The target is ribonuclease P protein component 2 from Candidatus Bathyarchaeota archaeon: MCDKEGGGLPRRVRRRYIAVKIDSNQAIKKEEVFYAIWDSILKMFGEYGASQTDLRLIDYDSENRQAILRCSHDALPLVKASIPCVTRIGGGAAAIHIQLVSGTLNSLRRKLTKQTKKSNSAMPR

The starting design is a minibinder of 63 residues: SPEEIERQKLEIIRKMKEDAAEFVEALEEADGAGSPALRRRTIERYMRKFQALYDEYERKKAQ

The two are predicted to dock like this:
């Protein structure tokens, strides 16, 4: 029902989804990930720049240290610039790495699944 | 004029987005070269650019 009228507009993207990997020696809460990125945006671009991003945390997989963020398409450069500048999360040393960017959540998740299968060996033991 | 001040503020925001895109490319180049010093210098250079634009924006807002 909700997809009937949108079938002819595959390029109507106002939002971007960013998959990131968190590198830290400590357990990281999803709120801490969001605040680290948000704080970086504020420090770099001020309140006005940050307001342009419409940043949201969509999903956080703590086991795999992966998060999915959403932001406005027009402010994607600001978000992409701020993520590499994060050096601490929750008071501990950390880094955040951009894995993929996509116009849709479905496409992003498909690409992440393919990427995980390619990089992971089948021998977990 | 209020209209011209608003146009100038929008222009500054546009420049911020352009410089941010340039920064991401420069940072990727520094990381590809494996140079922590180049990465740090790149961050410092662009932080000065962003601060200058933000200061210009604040001056326009105060007018």
């Amino acid at each position: 029902m909700c997809d009937k009228e949108g079938g002819g507009l595959p390029r109507r993207v106002r939002r971007r989804y960013i998959a990131v990997k968190i590198d830290s020696n400590q357990a990281i809460k999803k709120e801490e990930v969001f605040y680290a990125i948000w704080d970086s945006i504020l420090k770099m671009f001020g309140e006005y720049g940050a307001s342009q991003t419409d940043l949201r945390l969509i999903d956080y997989d703590s086991e795999n240290r992966q998060a999915i963020l959403r932001c406005s398409h027009d402010a994607l450069p600001l978000v992409k610039a701020s993520i590499p500048c994060v050096t601490r999360i929750g008071g501990g040393a950390a880094a955040i790495h951009i894995q993929l960017v996509s116009g849709t959540l479905n496409s992003l998740r498909r690409k992440l699944t393919k990427q995980t299968k390619k990089s992971n060996s089948a021998m977990p033991r | 004029s209020p209209e011209e001040i608003e146009r100038q503020k929008l222009e500054i925001i546009r420049k911020m987005k352009e410089d941010a895109a340039e920064f991401v490319e420069a940072l990727e180049e520094a990381d590809g070269a494996g140079s922590p010093a180049l990465r740090r210098r790149t961050i410092e250079r662009y932080m000065r650019k962003f601060q200058a634009l933000y200061d210009e924006y604040e001056r326009k807002k105060a007018q």

The site is a largely helical, nonpolar surface formed by two stretches of the target, M44 to Y48 and D74 to C85. The binder lays two helices across it, presenting I13, K17, A20, F23, V24 and L27 from the first, and R39, I43, M47, F50, Y54 and Y57 from the second. All structures and binding outcomes here are computed rather than measured. Each mutant is made from, and compared with, the best design so far, called the reference.

## K17R

With K17R, the binder is predicted to bind worse. The original lysine in helix 1 lies against target D74 and L78, whereas the mutant cannot be placed confidently on the target. Since the charge is conserved, arginine's broader tip may be the difficulty.

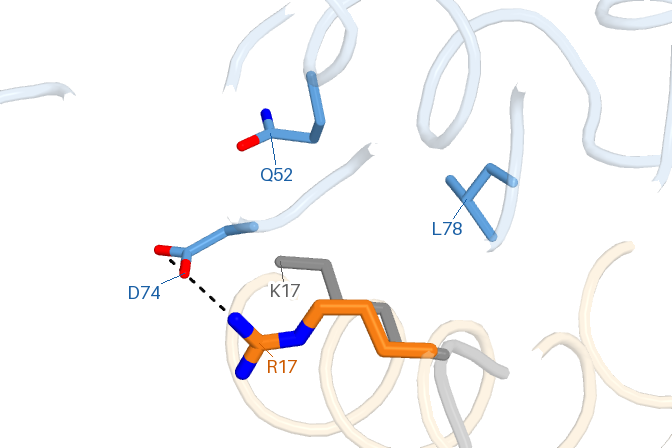
K17R near target Q52, D74 and L78, with the old side chain gray, the new one orange and target residues blue. These views use one predicted model apiece and draw its polar contacts as dashes; only those that persist from model to model count as bonds in the text.

## F50Y

Predicted binding after F50Y is worse than that of the reference. From helix 2, the phenylalanine rests on target M44 and F45; with tyrosine, no reliable complex emerges. The added hydroxyl is probably costly to bury against these nonpolar side chains.

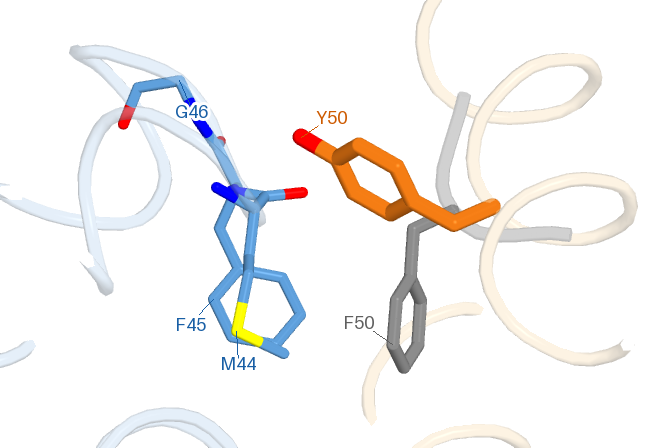
F50Y laid onto the reference pose, beside target M44, F45 and G46.

## V24E

V24E loosens the binder's modelled hold on the target. The valine in helix 1 contacts target K80 and A81, and glutamate leaves the binding mode uncertain. Although the target lysine offers an opposite charge, the position appears to need nonpolar packing.

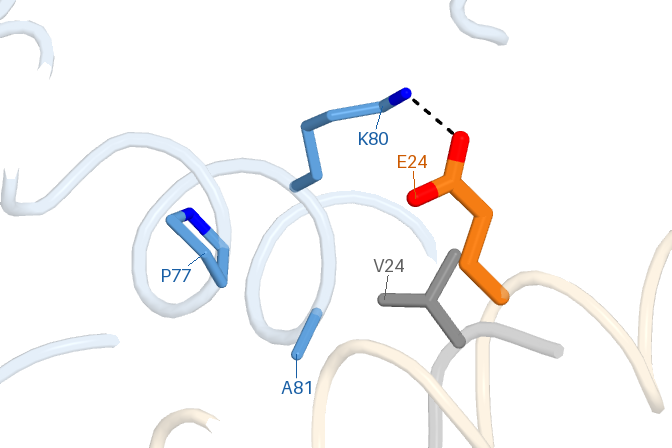
V24E beside target P77, K80 and A81.

## F23I

Swapping in F23I gives a weaker binder in the prediction. The ring reaches from helix 1 to target M44, A81 and C85, bridging both stretches of the site. The mutant has no well-defined placement, plausibly because the shorter, branched isoleucine cannot span that gap.

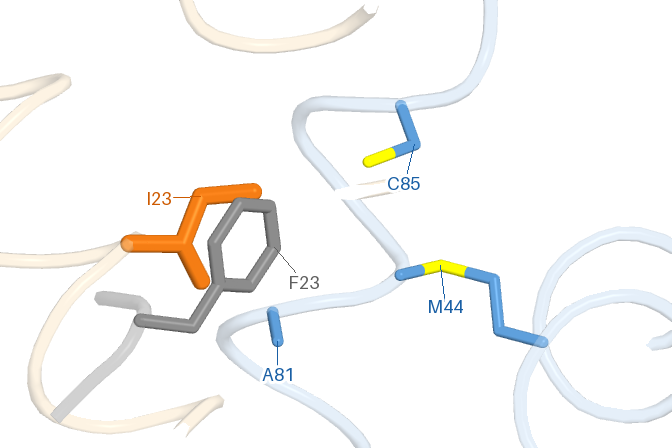
F23I among target M44, A81 and C85.

## V24D

With V24D installed, the binder is expected to be inferior. Valine's contact with target K80 and A81 again gives way to an uncertain complex. Aspartate shares glutamate's charge and is also a poor helix former, and either property could contribute.

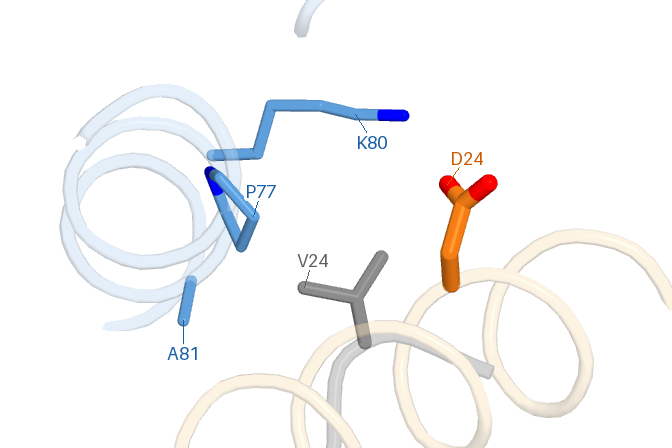
V24D near target P77, K80 and A81.

## V24G

All told, the V24G mutant is computed to bind more weakly. Glycine removes the side chain that meets target K80 and A81, and no dependable arrangement is found. Together, the substitutions here suggest that valine's nonpolar bulk is itself needed. The starting design remains the reference.

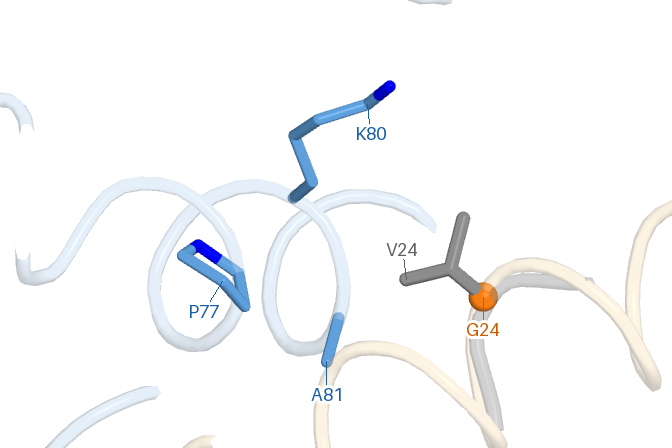
V24G laid onto the reference pose, with target P77, K80 and A81.

## I13L

As for I13L, the binder ends up with far better predicted binding. Isoleucine in helix 1 touches target Y48; leucine keeps that contact and also reaches target Q52. Moving the branch away from the backbone probably suits both the helix and this surface. The mutant becomes the reference.

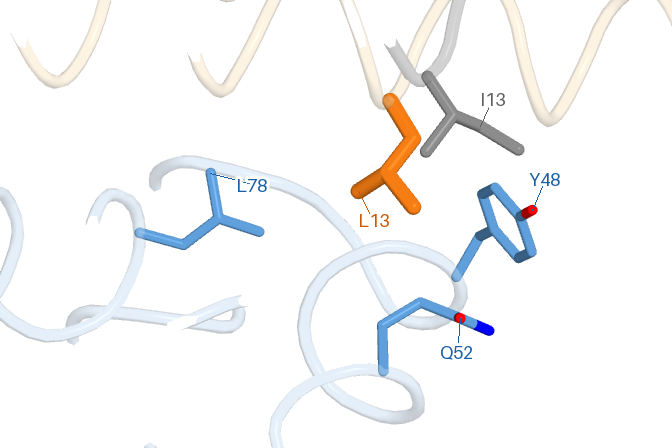
I13L beside target Y48, Q52 and L78.

## R39Y

Modelled binding after R39Y falls far below that of the reference. The arginine in helix 2 donates a hydrogen bond to the backbone of target P84, a residue that tyrosine only grazes. A rigid ring seems unable to replace the long, flexible donor.

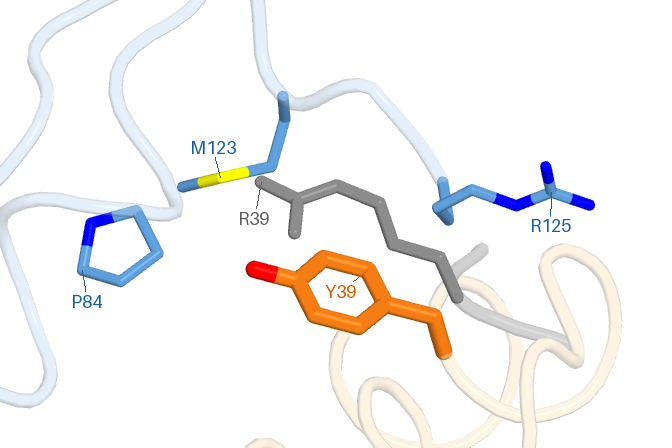
R39Y with target P84, M123 and R125.

## G32A

G32A greatly tightens the binder's predicted hold. Neither residue at this helix 1 position touches the target consistently, so contacts do not explain the gain. Alanine favors helices more than glycine does and may steady the fold. G32A is carried forward alongside I13L.

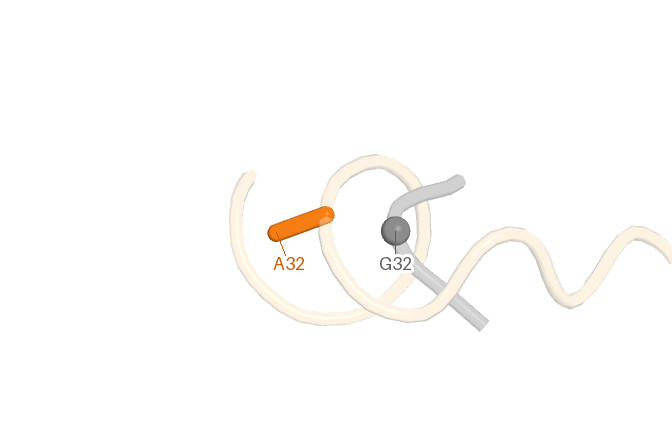
G32A, with no target residue close enough to be drawn.

## E22A

Swapping in E22A leaves computed binding much like that of the reference. Neither glutamate nor alanine makes lasting contact with the target from this point in helix 1, suggesting that the charge is dispensable. The substitution is not retained.

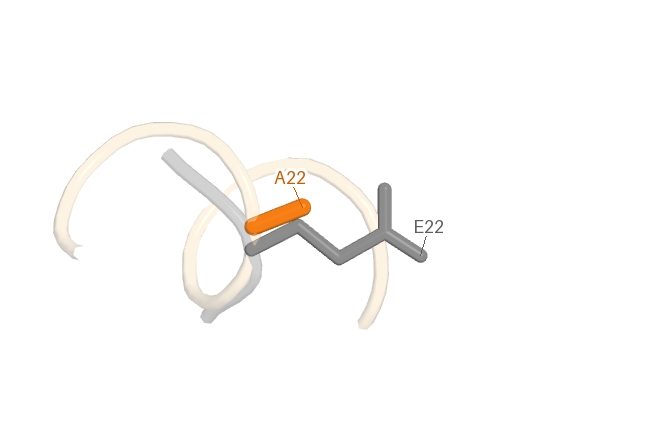
E22A, with no target residue near enough to show.

## L27F

With L27F installed, the binder is predicted to be far inferior. Both side chains reach from helix 1 to target P84, but the mutant loses the hydrogen bond from binder R39 to that residue's backbone. The larger ring may crowd this end of the interface.

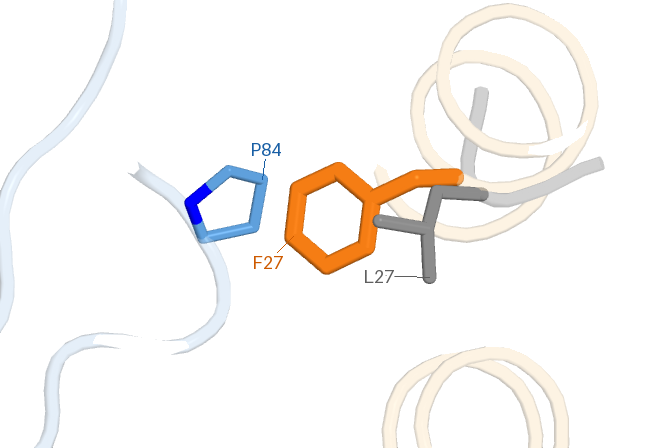
L27F against target P84.

## A20V

Overall, the A20V mutant is expected to bind much more weakly. In the reference, this helix 1 alanine nestles among target F45, P77 and L78, while the mutant finds no convincing fit. The space probably admits little more than a methyl group.

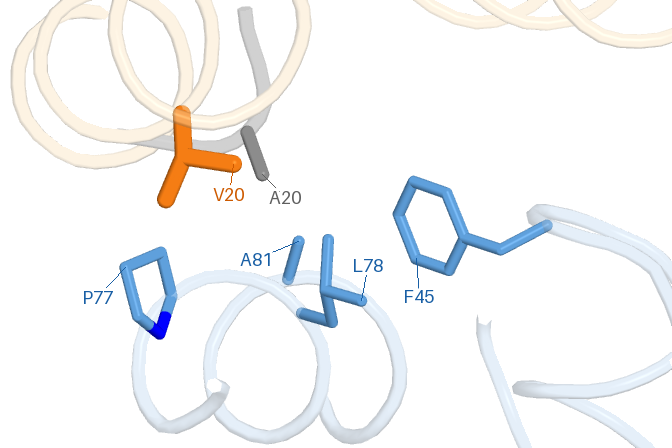
A20V laid onto the reference pose, among target F45, P77, L78 and A81.

## K17I

As for K17I, predicted binding ends up about as good as before. Lysine contacts target L78 in the current reference; isoleucine adds target P77, which binder A21 now also meets. However, binder R39 loses its hydrogen bond to target P84, and these changes may offset each other. The reference keeps K17.

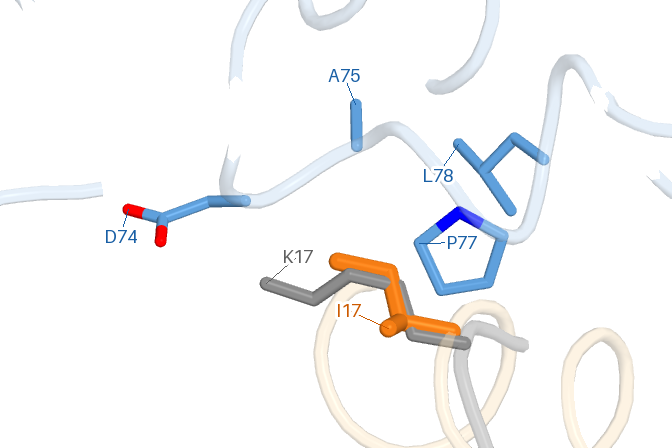
K17I beside target D74, A75, P77 and L78.

## L13Y

Computed binding after L13Y is on par with that of the reference. Tyrosine preserves the contacts with target Y48 and Q52 and hydrogen-bonds to target D74, which also gains a salt bridge with binder K17. Meanwhile, a backbone hydrogen bond between binder K9 and target Y48 disappears, perhaps cancelling the benefit. Leucine stays.

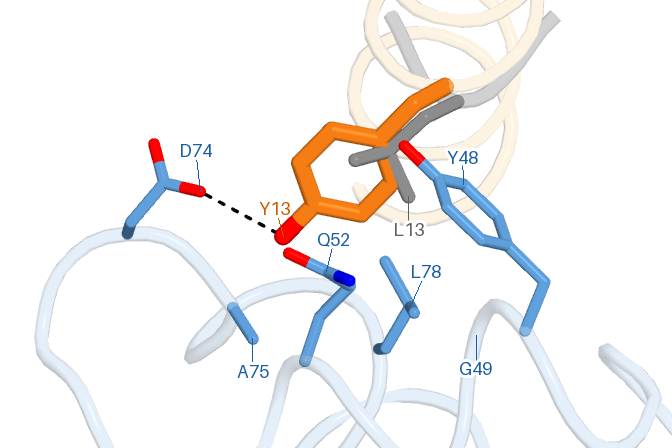
L13Y among target Y48, G49, Q52, D74, A75 and L78.

## D31G

D31G makes the modelled hold much looser. Neither residue at this helix 1 position engages the target steadily, yet binder A20 loses contact with target F45. The effect appears indirect: glycine may make this region too flexible, consistent with the result at neighboring position 32.

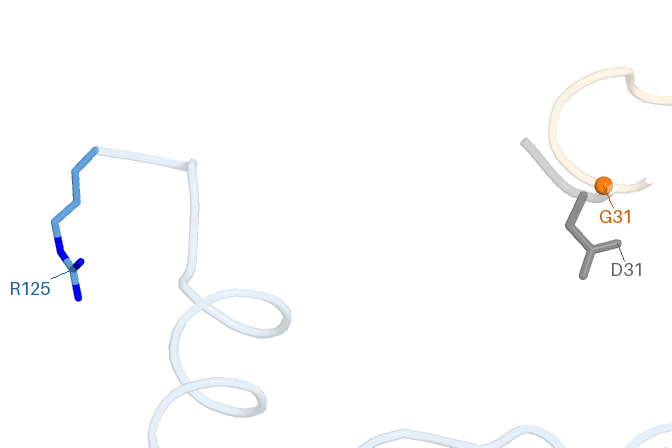
D31G with target R125.

## F50V

Swapping in F50V yields a far weaker predicted binder. Valine still touches target M44 but no longer reaches target F45. Binder A20, Y54 and Y57 also lose contact with target F45, G46 and Y48, respectively, while binder Y46 settles against target M44 and A81. Removing the ring seems to rearrange the interface well beyond its own position.

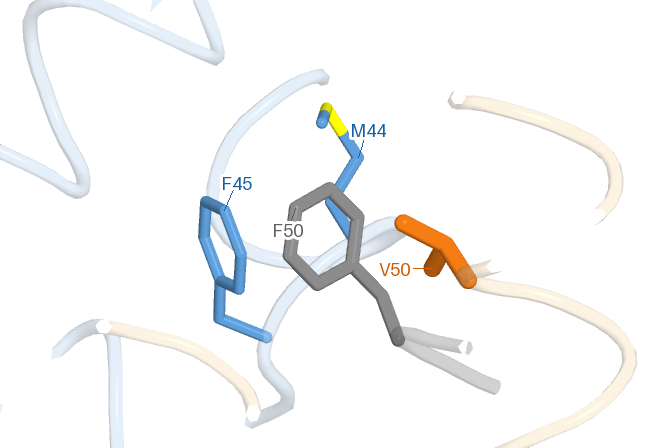
F50V beside target M44 and F45.

## Y54K

With Y54K installed, the binder is expected to be superior. Tyrosine in helix 2 lies against target F45 and G46. Lysine keeps both contacts, adds target M44 and donates a hydrogen bond to the backbone of target K43. Its methylene chain probably supplies the packing, while its amine suits a carbonyl exposed near the end of the target helix. Y54K joins the reference.

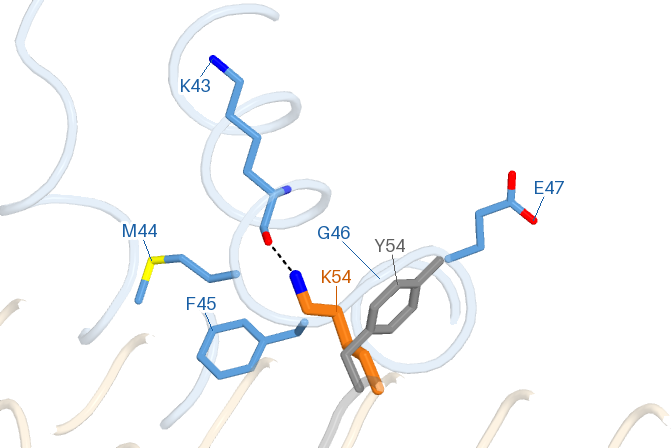
Y54K beside target K43, M44, F45, G46 and E47.

## L13F

On balance, the L13F mutant is predicted to bind about as well as the reference. The ring extends leucine's contacts with target Y48 and Q52 to target D74, A75 and L78, but binder K17 loses its current hydrogen bond to the D74 backbone. As with tyrosine, wider coverage brings no clear advantage, and leucine is retained.

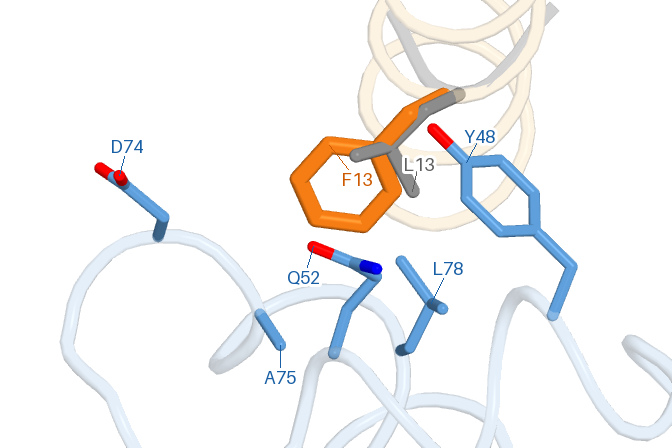
L13F among target Y48, Q52, D74, A75 and L78.

## F50Y on the I13L/G32A/Y54K background

With F50Y in this background, the binder ends up with far worse predicted binding. Tyrosine stays against target M44 and hydrogen-bonds to the backbone of target K43 and M44, but gives up target F45. Binder K9 loses its backbone hydrogen bond to target Y48, and binder K17 loses its bond to target D74 and its contact with target P77. A new salt bridge between binder E28 and target K80 does not compensate. Satisfying the hydroxyl may pull the binder out of position.

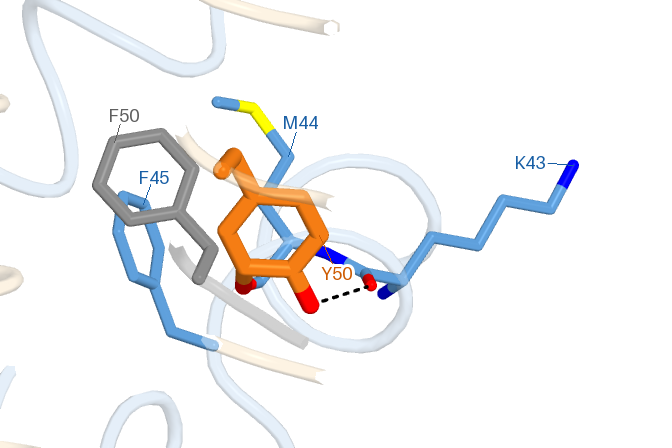
F50Y beside target K43, M44 and F45.

## Requirements of the site

The best design is I13L/G32A/Y54K, which forms a confidently modelled interface and is predicted to bind far better than the start: SPEEIERQKLEILRKMKEDAAEFVEALEEADAAGSPALRRRTIERYMRKFQALKDEYERKKAQ

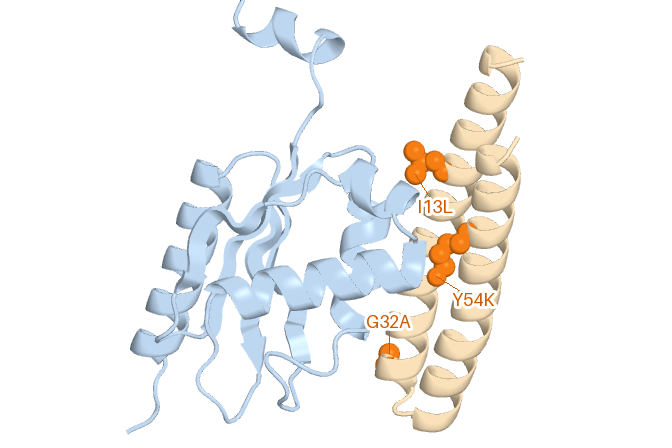
The final complex, with the target pale blue, the binder pale orange and the I13L/G32A/Y54K side chains as orange spheres.

The predictions favor a closely fitted nonpolar core on the binder: phenylalanine at 23 and 50 around target M44, alanine at 20 against target F45, P77 and L78, valine at 24 beside target K80 and A81, and leucine at 27 on target P84. At binder position 13, facing target Y48 and Q52, leucine is preferred to isoleucine, and tyrosine or phenylalanine does about as well as leucine. Position 17 accepts lysine or isoleucine.

Around this core, they favor long, flexible donors that reach the target backbone, namely binder R39 and K54. Away from the interface, they prefer aspartate at 31 and alanine at 32 to glycine. The substitutions they disfavor at the interface are added bulk at 20 or 27, an acid or glycine at 24, arginine at 17, tyrosine at 39 or 50, and a smaller branched residue in place of either core phenylalanine.